Side-chain swaps in a minibinder against PRTRC system protein E

The target is PRTRC system protein E from Flavobacterium, or possibly one domain of it: MHKIFETNPDLKKAYITSDGTPFYQETDAKNHAKTLKDKSVEPVFNERELQVVDEEELTDADREMAEFEAAEKEKEKEAKAELAKSLAEFDPAVTKYPEAVKLFKALGLEAENEKKDTIFPLLVAAKASAQEGTNTQE

The starting design is a 68-residue minibinder: NPPLSGRGRMRAYLERRERRERRSQRMFPRIVAELRRRNPGMSPAAINAYATVQLLLLEIQELEQEQQ

Folding the sequences together gives this model.
Amino acid sequence: MHKIFETNPDLKKAYITSDGTPFYQETDAKNHAKTLKDKSVEPVFNERELQVVDEEELTDADREMAEFEAAEKEKEKEAKAELAKSLAEFDPAVTKYPEAVKLFKALGLEAENEKKDTIFPLLVAAKASAQEGTNTQE
Amino acid sequence: NPPLSGRGRMRAYLERRERRERRSQRMFPRIVAELRRRNPGMSPAAINAYATVQLLLLEIQELEQEQQ
């Protein structure tokens, strides 16, 4: 058991540089290690925590990654769905120019310029595509 | 072999995401060619805008299928 856990029994882990200096955060340990000959940083765990770590720790890591992946997929899907919604709400008779330019750029469309007479017909074509759906596979 | 770390699984997720994007990029010229055949009077810029949205809808569909 590292001495830091004797004075901090609720601490679960620490990061130790080659000179024996403990840090609570890995980034602080890595920054300190830059000044040392041996730049390694070693994580150390409270022995109480190690006694409960086995197949469940592997399951917990898998669970955490699955939750993160699901969250990142949901963010990506929500961003794309918001673009599709904004495009569906576009109306060349009503939508104001600053909003249309923002939508045009968010969709990643290209044109010679961003003038209204240039980008509005392109947004109309984009809206028509969204209304038709994904029926161009032949 | 040991199981992937959390960082290894993040890298694998990012690689899968990038592969999906590359597949969509390869499909773009195919969609454009089909649109040109069906809409010979449509300008190149309008065809590209139309095709861009077709890819957007496909990406949304792929993300929904991966959640099932």

The site is mostly helical. The binder's first helix lies along the target from Asp62 to Glu76, a stretch rich in acidic residues. Its second helix runs from target Leu109 and Leu122, past Leu87, Ser129 and Ala130, to the target lysines at 73, 77 and 80. All structures here are computer models, and every effect on binding is a prediction drawn from them, not a measurement.

Each variant makes two swaps in the running best, initially the starting design, and is compared with it. Swaps are carried forward only when a variant becomes the new running best.

Threonine in place of Glu34, with glycine in place of Leu56, is predicted to destabilize the complex severely. Glu34 has no lasting contact, whereas Leu56 rests against target Lys80 and Ala84. The variant cannot be placed reliably, but glycine is the likelier cause, since it removes that packing and tends to weaken helices.

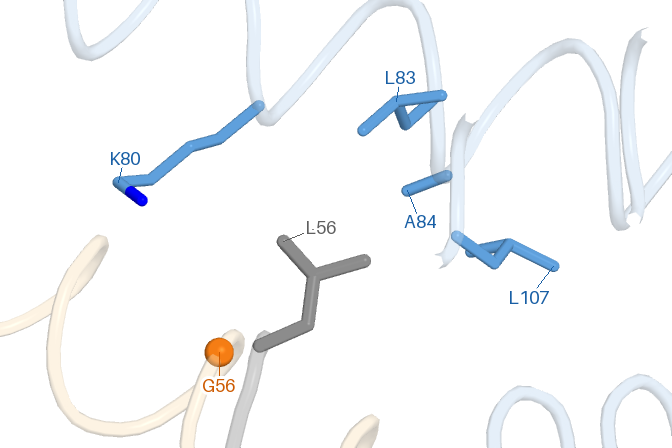
Glycine in place of Leu56, overlaid on the earlier pose near target Lys80, Leu83, Ala84 and Leu107, with the old side chain gray, the new residue orange and the target blue. Each close-up shows one of several predicted models, with close polar atoms joined by dashes; a bond that most other predictions lack is treated as absent in the text.

With asparagine in place of Tyr13 and isoleucine in place of Leu58, the design scores level with the running best. The binder shifts, and the tyrosine's packing against target Glu69 and Glu72 gives way to a glancing contact with Lys73. Isoleucine only brushes target Thr134, and binder Leu57 leaves target Ala130. These contacts appear dispensable.

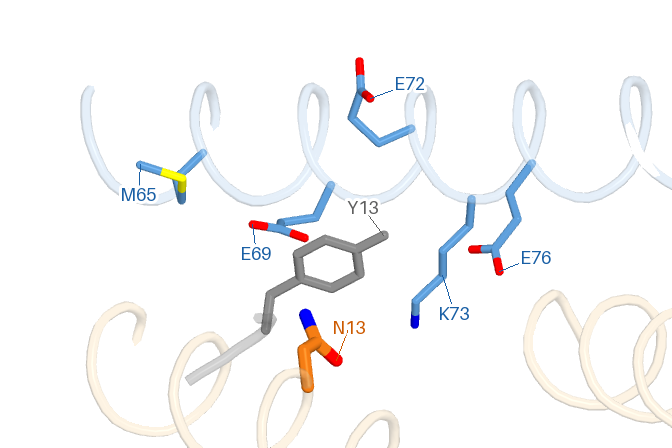
Asparagine in place of Tyr13, with target Met65, Glu69, Glu72, Lys73 and Glu76.

Valine in place of Gln61 and arginine in place of Leu63 are together predicted to be strongly deleterious. Gln61 only grazes target Thr134, but Leu63 lies against target Glu76, Lys77 and Lys80. No dependable pose emerges. Arginine may be repelled by the lysines, although valine's poor fit to helices could also contribute.

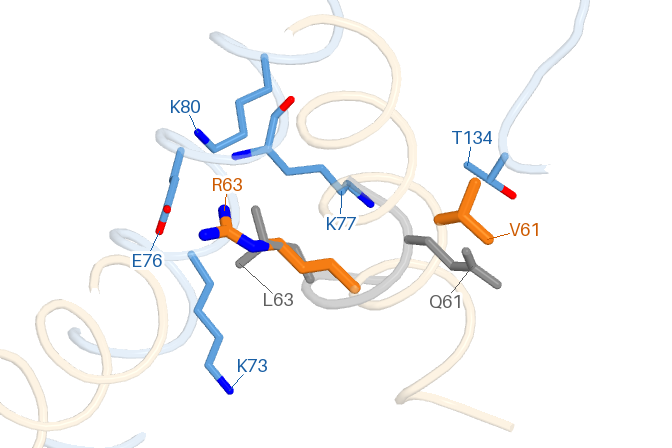
Arginine at 63 and valine at 61, overlaid on the earlier pose near target Lys73, Glu76, Lys77, Lys80 and Thr134.

A variant with lysine in place of Arg17 and asparagine in place of Tyr50 scores below the running best. Lysine gives up a faint contact with target Glu76. Asparagine still hydrogen-bonds to target Ser129, but loses the tyrosine's packing on Ala128 and bond to Glu132. Binder Ala49 and Gln54 also lose contacts, so the smaller side chain may leave this region less well seated.

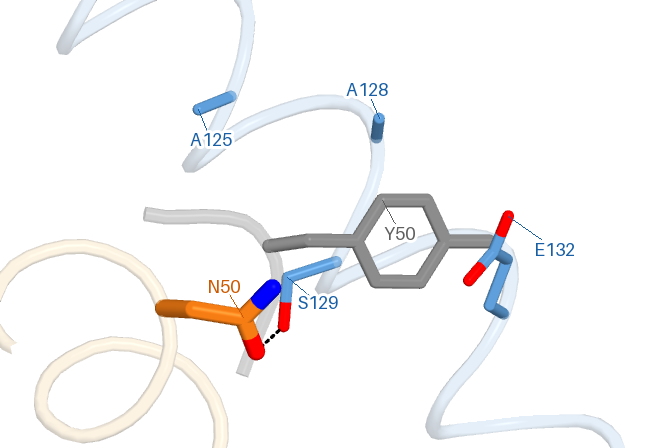
Asparagine in place of Tyr50, with target Ala125, Ala128, Ser129 and Glu132.

Leucine in place of Tyr13, paired with glutamine in place of Glu66, is predicted to be neutral. Leucine settles against target Phe68 and Glu69, and a hydrogen bond replaces the salt bridge to target Lys73. Binder Arg17 gains a salt bridge to target Glu72 as binder Arg9 loses its own to Asp62. The first helix seems able to exchange partners at little cost.

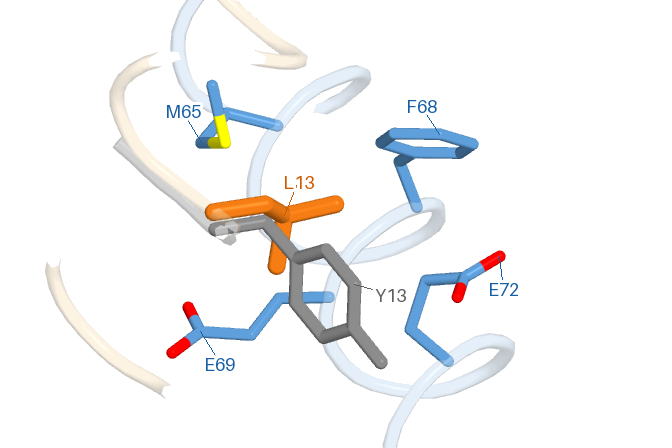
Leucine in place of Tyr13, with the old binder overlaid on the new pose near target Met65, Phe68, Glu69 and Glu72.

Glutamate in place of Leu58 and lysine in place of Ile60 give a design that scores far below the running best. The original side chains pack against target Thr134 and Lys80, respectively, and the variant finds no convincing pose. Both swaps put charge into nonpolar contacts, and a lysine beside target Lys80 would plausibly add repulsion.

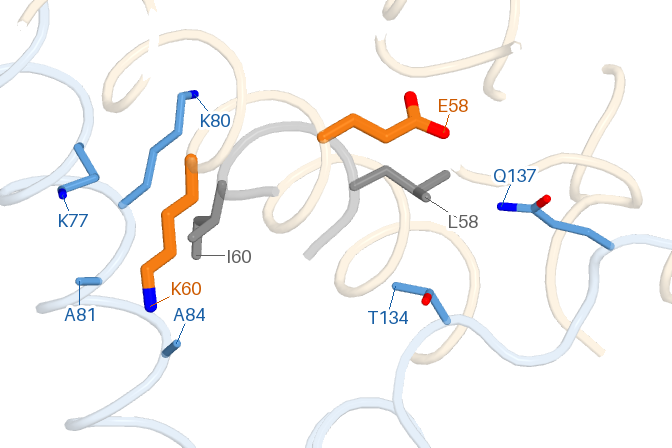
Lysine at 60 and glutamate at 58, overlaid on the earlier pose near target Lys77, Lys80, Ala81, Ala84, Thr134 and Gln137.

Arginine in place of Tyr50, with glutamate in place of Gln61, leaves predicted stability about unchanged. Arginine lies along target Ala125 and Ser129 and keeps the backbone hydrogen bond to Ser129, while glutamate makes no lasting contact. Binder Ala49 and Gln54 lose the same contacts as with asparagine at 50, so those losses alone cannot explain that earlier decline. Arginine's long stem may stand in for the ring.

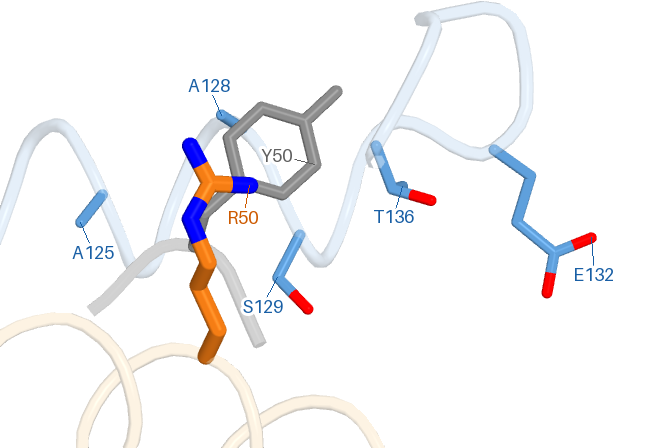
Arginine in place of Tyr50, with target Ala125, Ala128, Ser129, Glu132 and Thr136.

The pairing of valine in place of Tyr50 with tryptophan in place of Glu59 is predicted to destabilize the complex greatly. Valine touches target Ala125 and Ser129, but the hydrogen bonds at position 50 disappear. Tryptophan packs on target Lys80 and bonds to Glu76, yet cannot replace the salt bridge to Lys80. Binder Val53 also loses target Ser129. Either swap could be responsible.

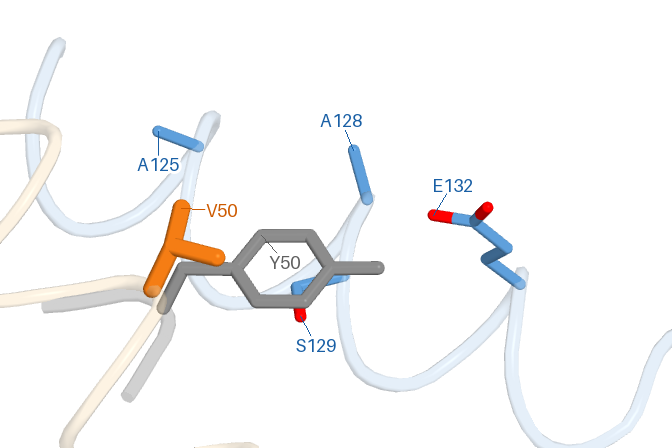
Valine in place of Tyr50, with target Ala125, Ala128, Ser129 and Glu132.

Arginine in place of Tyr13 and histidine in place of Gln54 are predicted to be deleterious. The binder shifts, and arginine only skims target Ala66 and Glu69. Gln54 bonds to target Ser129 and to the backbones of Ser129 and Gly133, whereas histidine retains just a backbone bond to Ser129. Since position 13 tolerates other swaps, this thinner network is the likelier explanation.

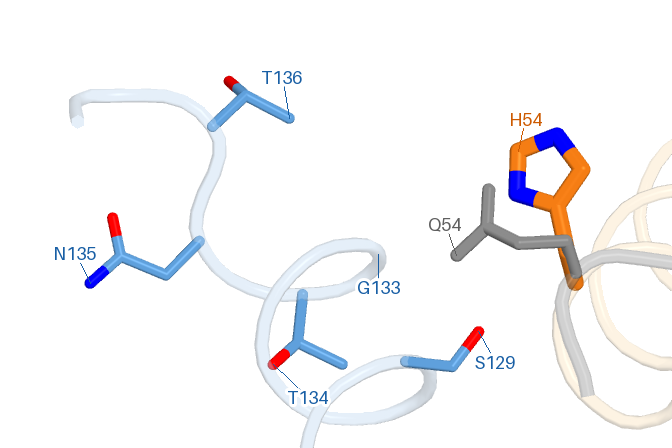
Histidine in place of Gln54, with target Ser129, Gly133, Thr134, Asn135 and Thr136.

With leucine in place of Met10 and histidine in place of Leu63, the design scores below the running best. Leucine at 10 keeps target Met65 but loses Phe68. Histidine makes only light contact with target Lys73, Glu76 and Lys80. A polar ring probably fits the hydrocarbon stems of these charged residues less well than leucine does.

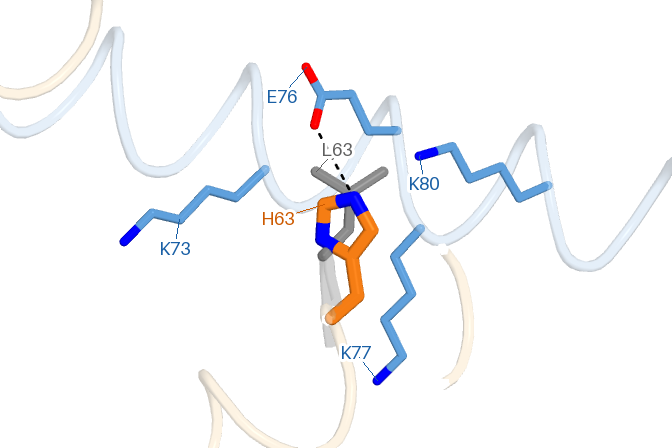
Histidine in place of Leu63, with target Lys73, Glu76, Lys77 and Lys80.

Lysine in place of Pro3, together with leucine in place of Val53, is predicted to be severely deleterious. Pro3 sits in a loop against target Leu58, while Val53 nestles among target Leu87, Ala126, Ser129 and Ala130. The variant has no trustworthy pose. Leucine may be too large for this pocket, although the loop swap cannot be excluded.

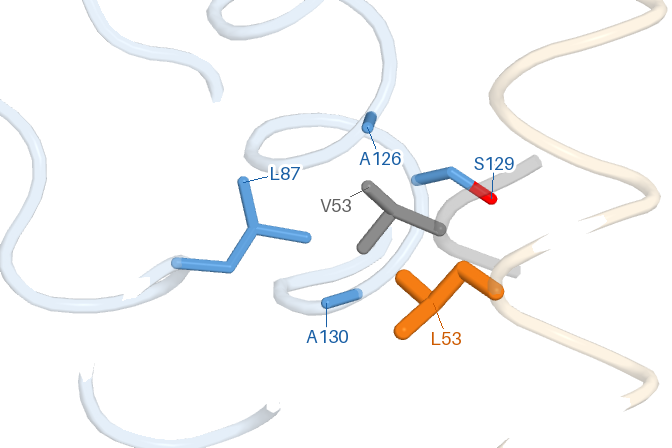
Leucine in place of Val53, with target Leu87, Ala126, Ser129 and Ala130.

Threonine in place of Ala46 and methionine in place of Gln67 are predicted to stabilize the complex, and this variant becomes the running best. Threonine, like alanine, merely brushes target Leu122 and Ala125. Methionine exchanges hydrogen bonds to target Glu74 and Lys77 for packing against Lys73 and Glu74, and binder Tyr50 gains packing on target Glu132. Exposed hydrogen bonds compete with water, so nonpolar contact may be worth more here, though neither swap is tested alone.

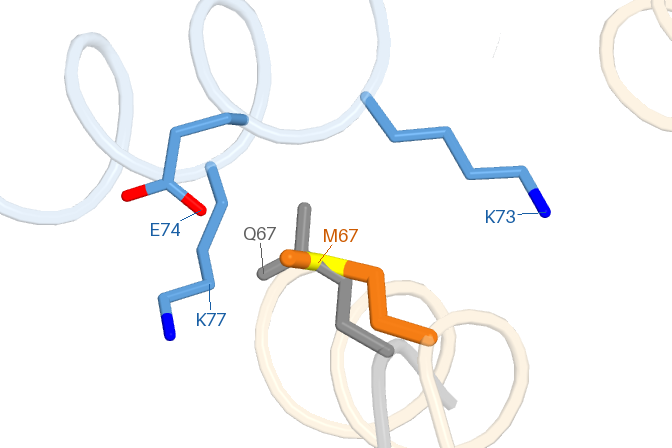
Methionine in place of Gln67, with target Lys73, Glu74 and Lys77.

Tyrosine in place of Arg9, with glutamine in place of Arg11, scores on a par with the new running best. Tyrosine keeps the packing against target Met65 but gives up the salt bridge to Asp62, which again looks expendable. Neither residue at position 11 engages the target consistently.

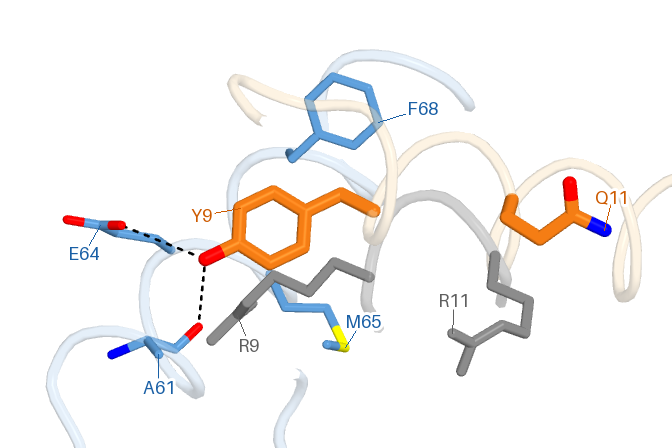
Tyrosine at 9 and glutamine at 11, with the old binder overlaid on the new pose near target Ala61, Glu64, Met65 and Phe68.

Glutamine in place of Leu57 and tyrosine in place of Met67 are predicted to destabilize the complex. In the running best, Leu57 covers target Ala130, Gly133 and Thr134. Glutamine keeps only Ala130, adding a bond to its backbone, while tyrosine sits loosely by target Lys73, Glu74 and Lys77. The binder shifts and its Gln54 loses its bonds to target Ser129, losses that apparently outweigh new packing by binder Leu56.

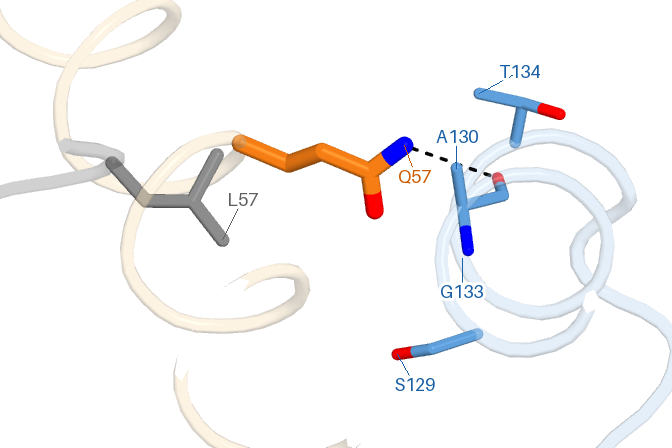
Glutamine in place of Leu57, with target Ser129, Ala130, Gly133 and Thr134.

A design with glutamine in place of Leu63 and isoleucine in place of Glu64 scores below the running best. Glutamine bonds to target Glu76 and still touches Lys80, but both positions lose target Lys77. The binder moves, taking its Met67 off target Lys73 and Glu74. Together with the arginine and histidine variants, this suggests that position 63 prefers a nonpolar side chain.

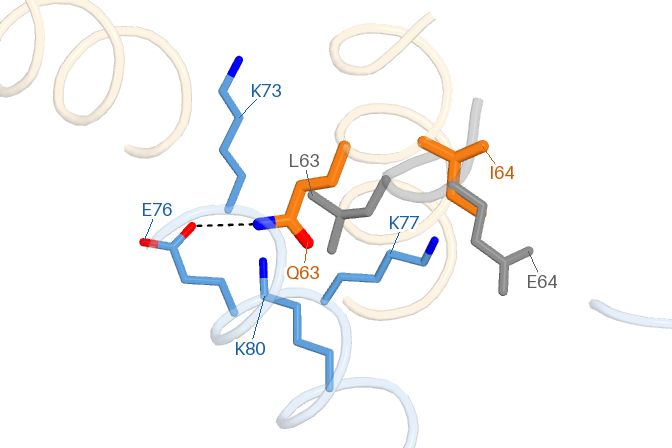
Glutamine at 63 and isoleucine at 64, with target Lys73, Glu76, Lys77 and Lys80.

Serine in place of Leu57, with aspartate in place of Glu64, is predicted to be deleterious. Aspartate gains a salt bridge to target Lys77, but serine makes no lasting contact. As with glutamine at 57, binder Gln54 loses its bonds to target Ser129, so leucine may help hold that neighbor in position.

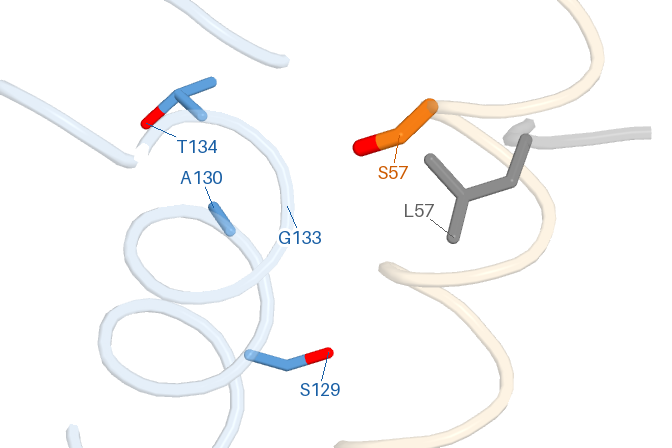
Serine in place of Leu57, with target Ser129, Ala130, Gly133 and Thr134.

Alanine in place of Pro3 and methionine in place of Leu56 are predicted to be beneficial, and both are carried forward. In the running best, Pro3 has no lasting contact, and alanine adds none. Leu56 packs only against target Lys80, whereas methionine also reaches Leu83, Ala84 and Leu107. Its longer, flexible chain probably fills this hydrophobic recess better, although binder Arg9 and Tyr13 also gain packing, and binder Leu57 loses target Ala130.

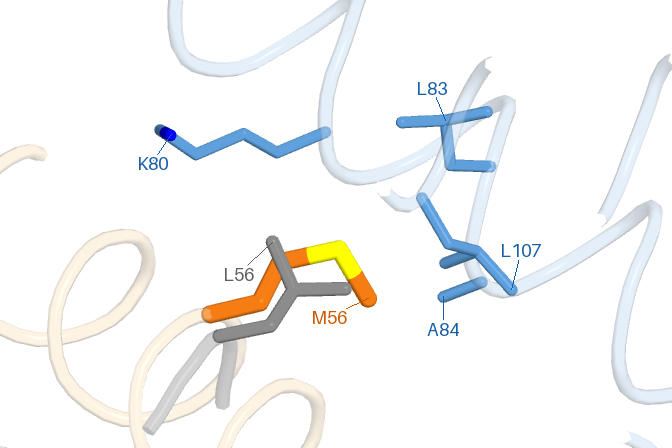
Methionine in place of Leu56, with target Lys80, Leu83, Ala84 and Leu107.

The best design overall carries Ala3, Thr46, Met56 and Met67, scores above the start and has a confidently predicted interface: NPALSGRGRMRAYLERRERRERRSQRMFPRIVAELRRRNPGMSPATINAYATVQLMLLEIQELEQEMQ

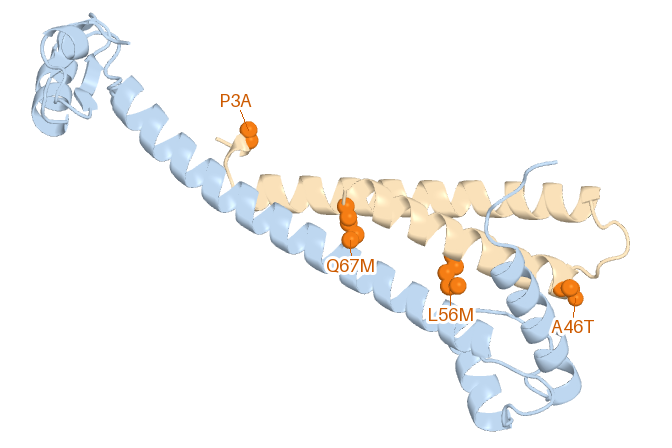
The final complex, with the target pale blue, the binder pale orange and the side chains that differ from the start as orange spheres.

The predictions favor a binder whose second helix carries the interface, with the caution that every swap is judged in a pair. They favor a compact valine at 53 in the pocket by target Leu87 and Ala130, and a flexible methionine at 56 reaching target Leu83 and Leu107. Leucine suits 57, over target Gly133 and Thr134. Isoleucine at 60, leucine at 63 and methionine at 67 suit the stems of the target's lysines and glutamates.

The favored polar contacts are those of binder Gln54 with target Ser129 and Gly133, and of binder Glu59 with target Lys80. Position 50 does best with a large side chain, tyrosine or arginine, while positions 9 and 13 on the first helix are more forgiving. The predictions argue against extra bulk at 53, glycine at 56, small residues at 50, polar residues at 57 or 63, and positive charge facing the target's lysines.